The target is a DUF177 domain-containing protein from Campylobacterales: MKIEFRKLPTVKKDFSTSLLSVKFEGTFCKISSTLAKFETTLRGTIECACCRCSETDTLDLDETFDFLVSDRVHKNEESEDLIIELNNDIIDFDEIIQSEVASFQSEYYLCDTCKENNEDFEKEF

The starting binder is a nanobody, numbered sequentially along its chain: EVQLVESGGGLVQPGGSLRLSCAASGVTSDNFVMGWFRQAPGKGREFVATHTPIGNSYRTNYADSVKGRFTISRDNAGNSVYLQMNSLRAEDTAVYYCLFLEFGPPGSLEFTSYWGQGTQVTVSS

Structure prediction before any mutation:
Amino acid sequence: MKIEFRKLPTVKKDFSTSLLSVKFEGTFCKISSTLAKFETTLRGTIECACCRCSETDTLDLDETFDFLVSDRVHKNEESEDLIIELNNDIIDFDEIIQSEVASFQSEYYLCDTCKENNEDFEKEF
Amino acid sequence: EVQLVESGGGLVQPGGSLRLSCAASGVTSDNFVMGWFRQAPGKGREFVATHTPIGNSYRTNYADSVKGRFTISRDNAGNSVYLQMNSLRAEDTAVYYCLFLEFGPPGSLEFTSYWGQGTQVTVSS
Repeated sequence: MKIEFRKLPTVKKDFSTSLLSVKFEGTFCKISSTLAKFETTLRGTIECACCRCSETDTLDLDETFDFLVSDRVHKNEESEDLIIELNNDIIDFDEIIQSEVASFQSEYYLCDTCKENNEDFEKEF
Repeated sequence: EVQLVESGGGLVQPGGSLRLSCAASGVTSDNFVMGWFRQAPGKGREFVATHTPIGNSYRTNYADSVKGRFTISRDNAGNSVYLQMNSLRAEDTAVYYCLFLEFGPPGSLEFTSYWGQGTQVTVSS
């Protein structure tokens, strides 16, 4: 799903979209001529391989993801908010989902079974 | 073949600083989550920080134990990721591993992880 930044409303509007098993939904609106605010959730399951046993594991994704979108370069180091700078005035929701899932999966290392065995192994000494 | 090499580890006193580097070779793009994990003696490997591309911007995430003290950054031209570690404590002593997580094609939730061999950080009087 893609929308143009110029077409975003100034009053909050609900949205719901998905990429595969991941649902991305919430609200958006313009807050200035160059910024829009998204207040969202990402929910679903993703499949990944455990780094130790290589078996497929499933991770539950249920996170709040609030951010700003800008149609131009912003260099504000004082902002605590994530600002996603757009290419060609286009908001690509699938790209946003892919990146947030990648960020979430990048924290994944071991499945629950391997975590328990890893703790038991370390306690042997 | 993608290969990662960490550097910048060493011995430092409590309160000191170190800057870790990780450079990738064999890469054909810069579309990666770049991050750091660490493994203390007798413990499992734990997440430290990630730097995720999203649009023309980046999102950073930190483990709670390092927030405000560590800063992750990247250099796409050199396919490198850095970890600036300030106000180091004895509990930061660990082998630090870099992670590159490569994005699959658009519309995919498949990612490929690459790990470095680690660099030792020792915080001791």

Every structure and binding outcome here comes from prediction, not measurement.

The first mutant carries Phe103Ser and Gly107Leu, and its predicted affinity falls below that of the starting design, which remains the incumbent. In the binder's CDR3, Phe103 rests on target Gln98, Ser99 and Ala102, whereas serine finds no lasting contact. Leu107 reaches target Leu19 and Asp94. Either the lost helix contact or the loss of glycine's flexibility could be responsible.

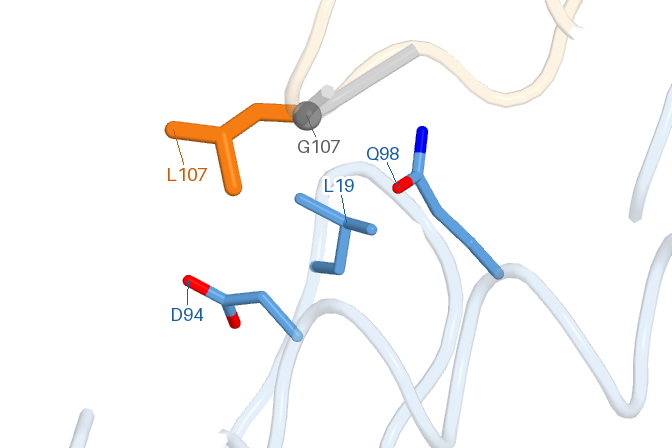
Gly107Leu is shown with the old side chain gray, the new one orange, and target Leu19, Asp94 and Gln98 blue. Dashes in these pictures mark polar contacts in a single prediction; some don't hold up in repeat predictions, and the text doesn't count them.

With Thr52Asn and Asn56Phe in CDR2, the binder is predicted to hold the target less firmly. Asn52 replaces packing against target Ser99 and Ser103 with hydrogen bonds. Phe56 keeps the backbone pairing with target Glu85 but cannot hydrogen-bond to Asn87. The new polar bonds may not repay the cost of shedding water.

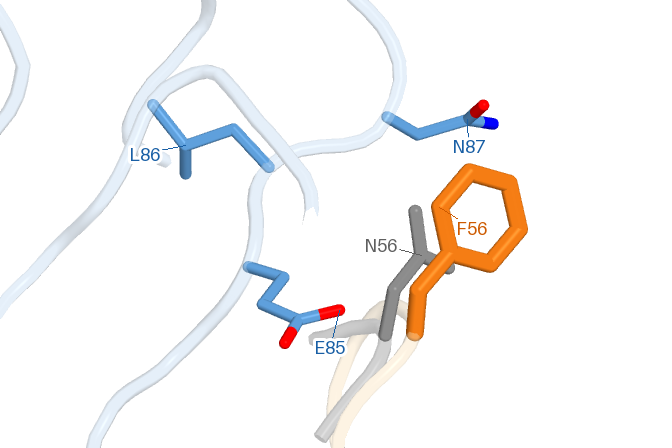
Asn56Phe appears beside target Glu85, Leu86 and Asn87.

Assuming the binder acquires Phe103Trp and Leu109Trp, the complex is expected to be about as stable as before. Trp109 extends CDR3's hydrophobic contacts to target Ile46 and hydrogen-bonds to Ser21. Meanwhile, target Gln98 loses its contacts with binder positions 103 to 105, so gains and losses may cancel. A tie leaves the incumbent in place.

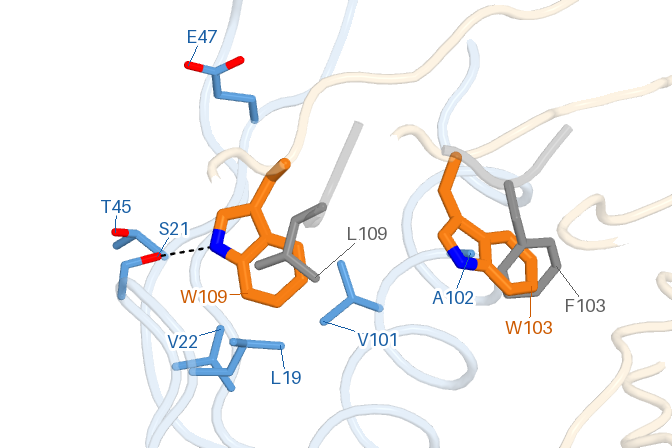
Leu109Trp and Phe103Trp are drawn with target Leu19, Ser21, Val22, Val101 and Ala102.

For Arg59His with Phe103Asn, predicted affinity stays near the incumbent's. In CDR2, His59 still lies against target Phe65 and Leu82, with a hydrogen bond replacing the salt bridge to Glu100. Asn103 touches only target Gln98, which suggests an aromatic ring is dispensable there.

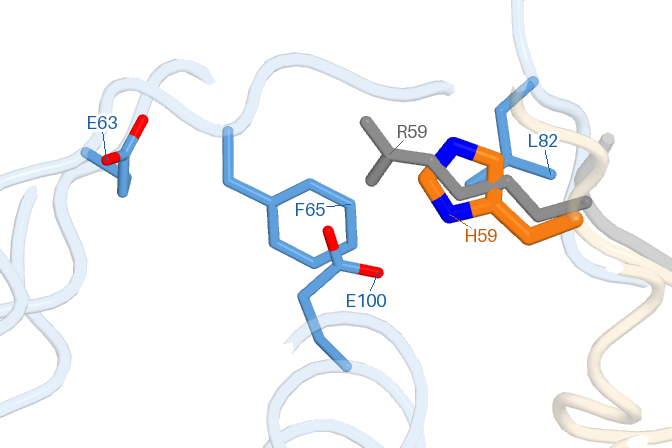
Arg59His is shown among target Glu63, Phe65, Leu82 and Glu100.

With Val33His and Asn56Gln, the modelled binder holds the target far less firmly. Val33 in CDR1 fits against target Ala102 and Ser106, but histidine keeps only Ala102. Gln56 preserves the backbone pairing with target Glu85 and loses the hydrogen bond to Asn87. Binder Thr52, Ile54 and Arg59 also shed contacts. A bulkier residue against the helix may shift the binder, although neither mutation is tested alone.

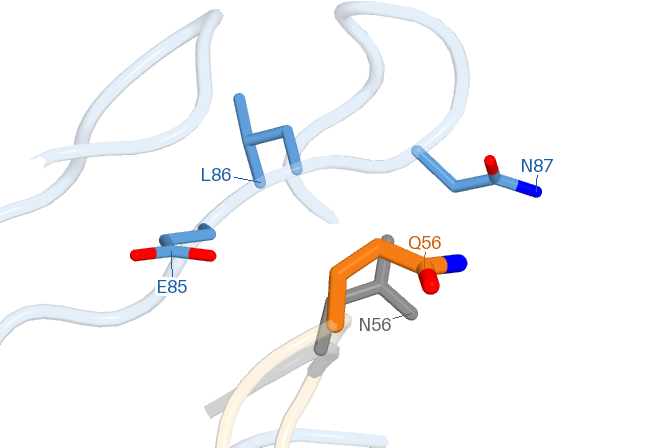
Asn56Gln is drawn next to target Glu85, Leu86 and Asn87.

Given Thr52Ser and Pro106Leu, the complex is predicted to be about as stable as before. Lacking threonine's methyl group, Ser52 gives up target Ser99 and only grazes Ser103. Leu106 reaches target Asp94 and Glu95, where proline merely brushes Gln98, and this may compensate.

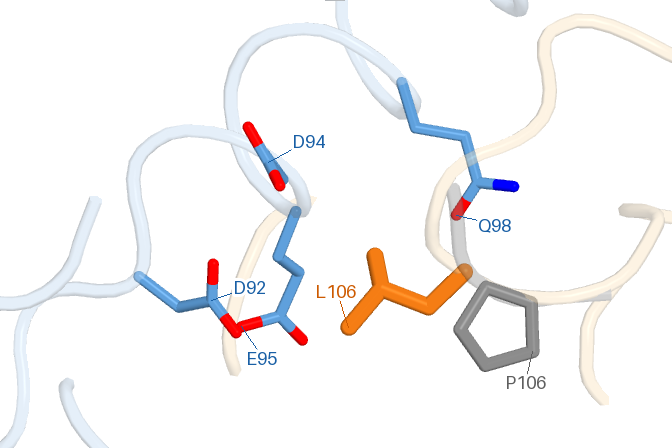
Pro106Leu appears with target Asp92, Asp94, Glu95 and Gln98.

For Arg59Lys with Phe103Leu, predicted affinity improves, and this mutant becomes the incumbent. Lys59 keeps target Leu82 and the Glu100 salt bridge but leaves Phe65. Leu103 covers target Gln98 and Ala102 but no longer Ser99. These thinner contacts do not explain the gain, and neither mutation can be credited alone.

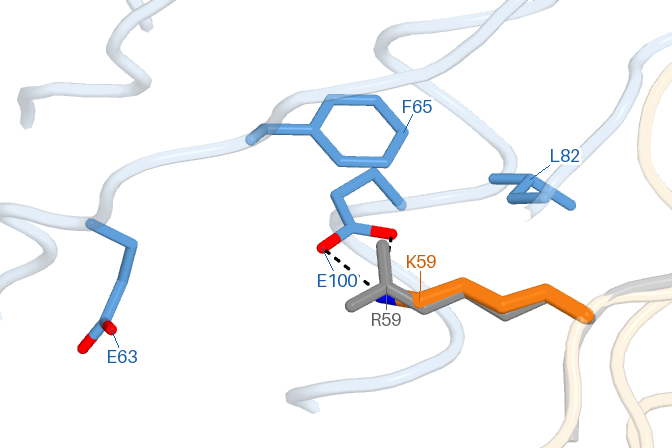
Arg59Lys is shown among target Glu63, Phe65, Leu82 and Glu100.

With Lys59Arg and Pro105Gly, the binder is expected to hold the target less firmly. Arginine, like lysine, meets target Leu82 and Glu100, and Gly105 retains proline's backbone hydrogen bond to target Gln98. Elsewhere, binder Leu103 slips off Gln98. Glycine may loosen CDR3, or lysine may suit position 59 better.

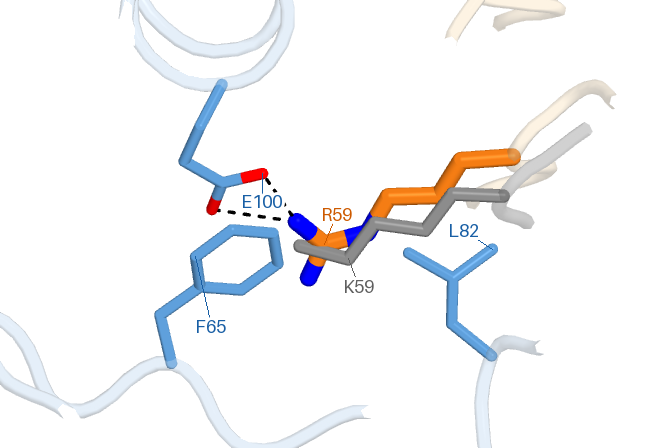
Lys59Arg is drawn with target Phe65, Leu82 and Glu100.

If the binder acquires Thr50Ser and Phe111Tyr, the computed complex is more stable, and both mutations join the incumbent. Binder position 50 only skims target Ser103 and Ser106 with either residue. Phe111 in CDR3 by now lies against target Cys48, Ala49 and Gln105. Tyrosine keeps the packing with Cys48 and Gln105 and hydrogen-bonds to the Ala49 backbone. A hydroxyl satisfying a strand's backbone is a plausible source of the gain, though it is not isolated. Framework Arg45 and Trp115 also regain contacts with target Tyr109.

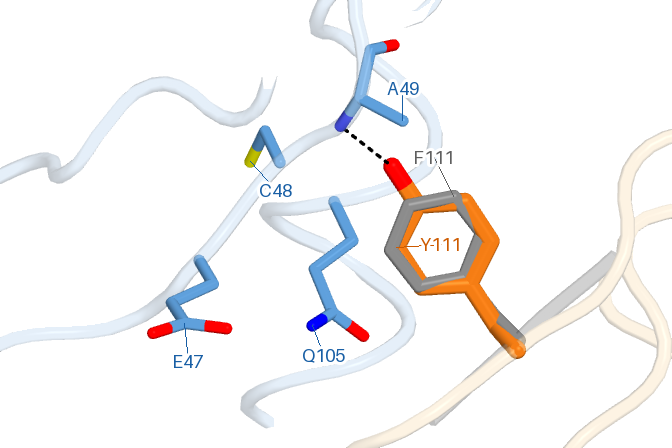
Phe111Tyr appears beside target Glu47, Cys48, Ala49 and Gln105.

For Ser57Val with Lys59Leu, predicted affinity is roughly retained. Val57 trades serine's hydrogen bonds to the backbone of target Ile83 and Glu85 for packing against Glu85. Leu59 loses the salt bridge to target Glu100 and makes little contact. The contacts do not explain the tie, but the salt bridge appears dispensable here.

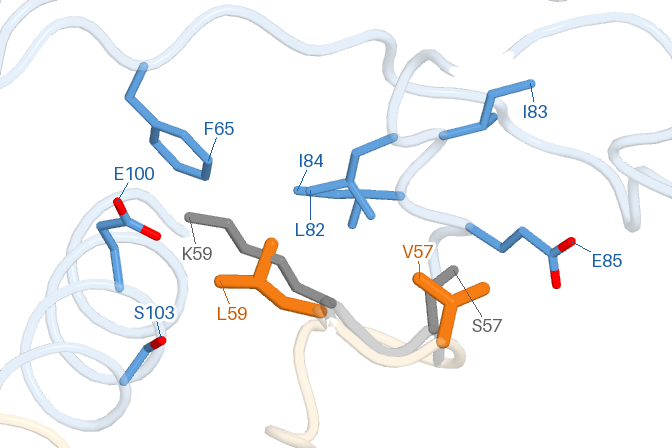
Lys59Leu and Ser57Val are shown with target Leu82, Ile83, Glu85 and Glu100.

With Asn56Arg and Leu103Pro, the modelled binder holds the target about as firmly. Arg56 keeps the backbone pairing with target Glu85 and lies along Leu86 and Asn87, perhaps making up for the lost Asn87 hydrogen bond. Pro103 retains target Gln98 but releases Ala102.

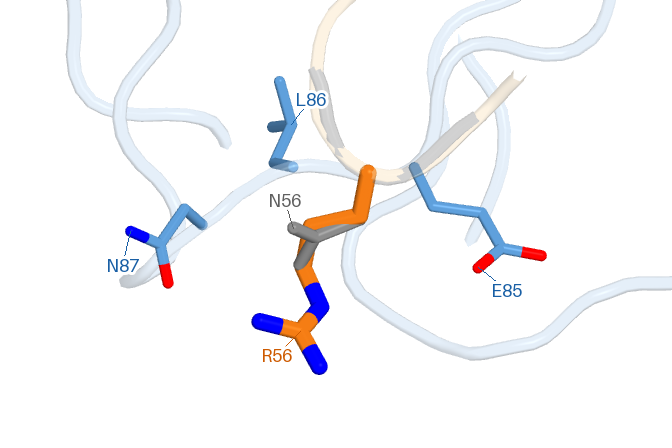
Asn56Arg is drawn alongside target Glu85, Leu86 and Asn87.

Assuming Ile54Ala and Tyr58Lys, the complex is predicted to be less stable. Ile54 in CDR2 fills a largely hydrophobic patch of target Phe65, Ile84, Ile96 and Ser99, which alanine is too short to engage. Binder position 58 scarcely reaches target Leu82 either way, so the vacated patch is the likelier cause.

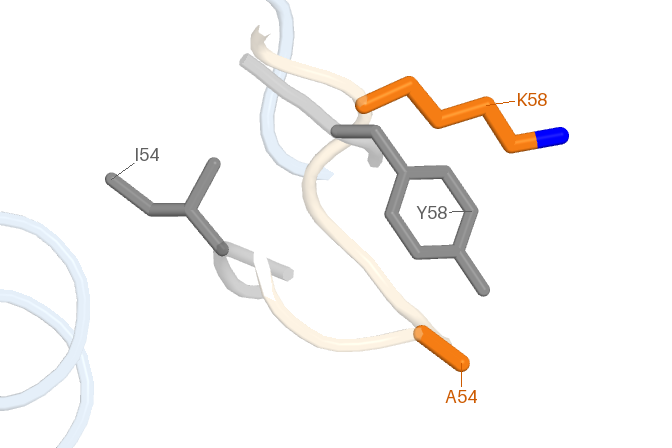
Ile54Ala and Tyr58Lys are shown with the old binder laid onto the new pose and no target residue near enough to draw.

For Gly55His with Leu109Phe, computed affinity stays about level. Where glycine hardly meets the target, His55 spreads over target Ile84, Leu86, Asp92, Glu95 and Ile96. Phe109 adds target Val22 and Ile97 to leucine's contacts with Leu19, Leu20, Gln98 and Val101. Why the larger footprint brings no benefit is unclear.

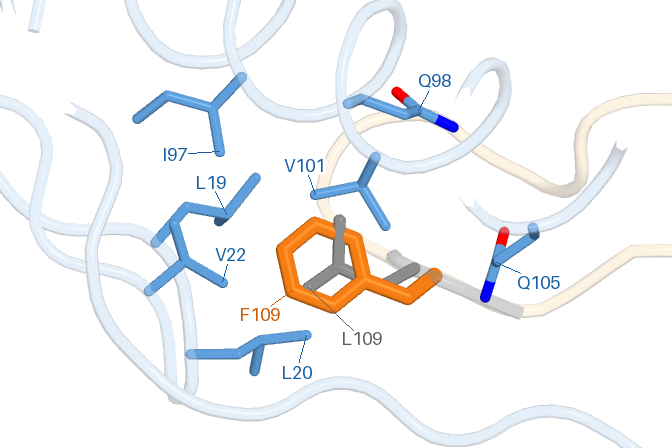
Leu109Phe appears among target Leu19, Leu20, Val22, Ile97, Gln98 and Val101.

With Leu99Ile and Leu109Tyr, the binder is predicted to hold on about as firmly. In CDR3, Ile99 largely withdraws from target Ser106. Tyr109 gains target Val22 and Ile97 and hydrogen-bonds to the Leu19 backbone. Leucine may already capture most of what this hydrophobic patch offers.

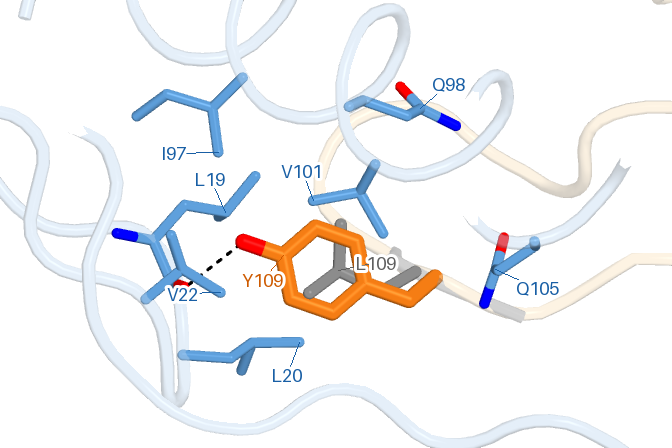
Leu109Tyr is shown among target Leu19, Leu20, Val22, Ile97, Gln98 and Val101.

Should the binder take on Lys59Arg and Tyr111Phe, the complex is expected to be less stable. Arg59 keeps target Leu82 and Glu100. Phe111 packs along target Glu47, Cys48, Ala49 and Gln105 but has no hydroxyl for the Ala49 backbone. This supports a role for that bond, although Lys59Arg also features in an earlier weakened mutant and may share the blame.

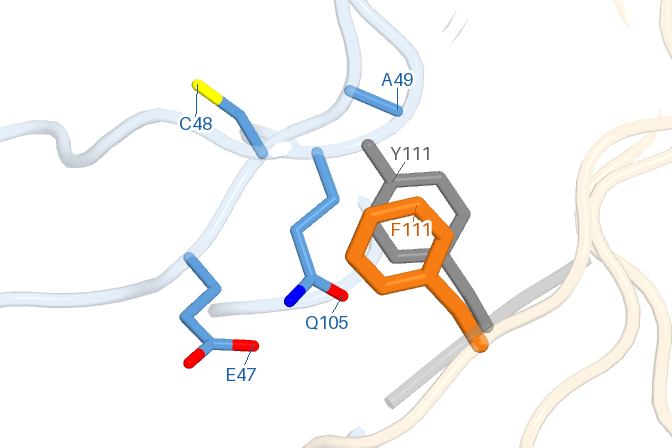
Tyr111Phe is drawn beside target Glu47, Cys48, Ala49 and Gln105.

For Val33Gln with Gly55Arg, predicted affinity drops. Gln33 stays on target Ala102 and exchanges packing against Ser106 for a hydrogen bond. Arg55 gains a salt bridge to target Glu95 and hydrogen bonds to Asn88 and Ile90, but neighbouring binder Asn56 loses its hold on target Glu85 and Asn87. Either that disruption or the larger polar residue at position 33 could account for the decline.

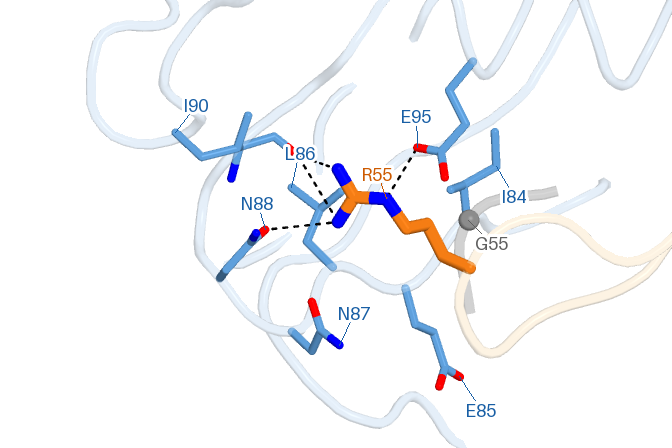
Gly55Arg appears with target Ile84, Glu85, Asn87, Asn88, Ile90 and Glu95.

With Ser50Asn and Leu101Phe, the modelled grip is about as firm as the incumbent's. Asn50 hydrogen-bonds to target Ser106 and the Ser103 backbone, which serine only skims. Phe101 in CDR3 adds target Ala102 to Gln105 and Ser106. Desolvation or crowding may offset these additions.

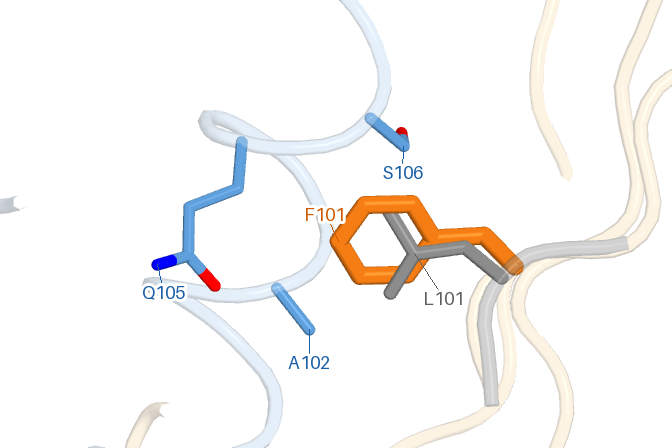
Leu101Phe is shown against target Ala102, Gln105 and Ser106.

Assuming Ile54His and Gly55Ser, the complex is predicted to be about as stable as before. His54 keeps target Phe65, Ile84 and Ser99, loses Ile96, and gains Leu82 and a hydrogen bond to Glu100. Ser55, like glycine, makes only glancing contact. The patch seems to accept a polar ring that fills it.

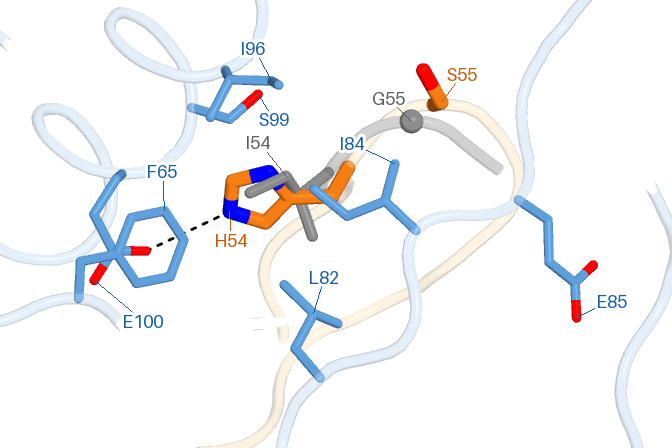
Ile54His and Gly55Ser are drawn with target Phe65, Leu82, Ile84, Ile96, Ser99 and Glu100.

The best design overall carries Thr50Ser, Arg59Lys, Phe103Leu and Phe111Tyr, and is predicted to bind more tightly than the start: EVQLVESGGGLVQPGGSLRLSCAASGVTSDNFVMGWFRQAPGKGREFVASHTPIGNSYKTNYADSVKGRFTISRDNAGNSVYLQMNSLRAEDTAVYYCLFLELGPPGSLEYTSYWGQGTQVTVSS

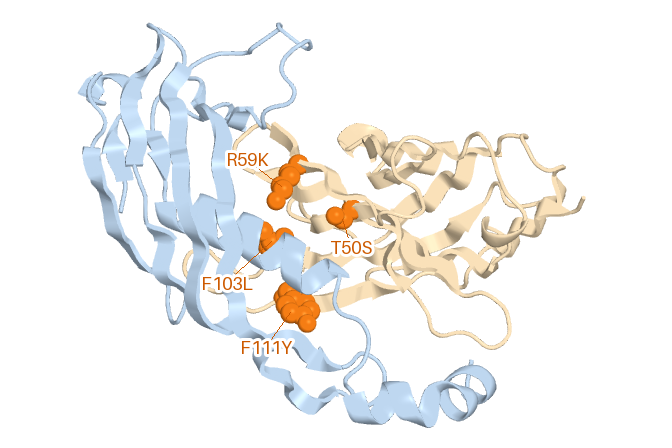
The final complex has the target pale blue and the binder pale orange, with the mutated side chains as orange spheres.

The predictions favor a binder that covers the target's helical face from Gln98 to Glu107 and anchors on the neighbouring strands. In CDR2, they favor a side chain at position 54 large enough to reach target Phe65 and Ile84, and backbone pairing between position 56 and target Glu85. Lysine looks preferable to arginine at binder position 59, though charge is not essential. In CDR3, they favor Tyr111 bonded to the target's Ala49 backbone, and leucine or an aromatic residue at 109 against target Leu19, Leu20 and Val101. Binder position 103 tolerates varied side chains that stay on the helix, while position 33 seems best kept compact and nonpolar.

The predictions discourage larger polar residues at binder position 33, shrinking 54 or 103 until contact vanishes, and glycine in place of Pro105. Extra contacts alone often bring no predicted gain. Because every mutant pairs two mutations, these single-position preferences remain inferences.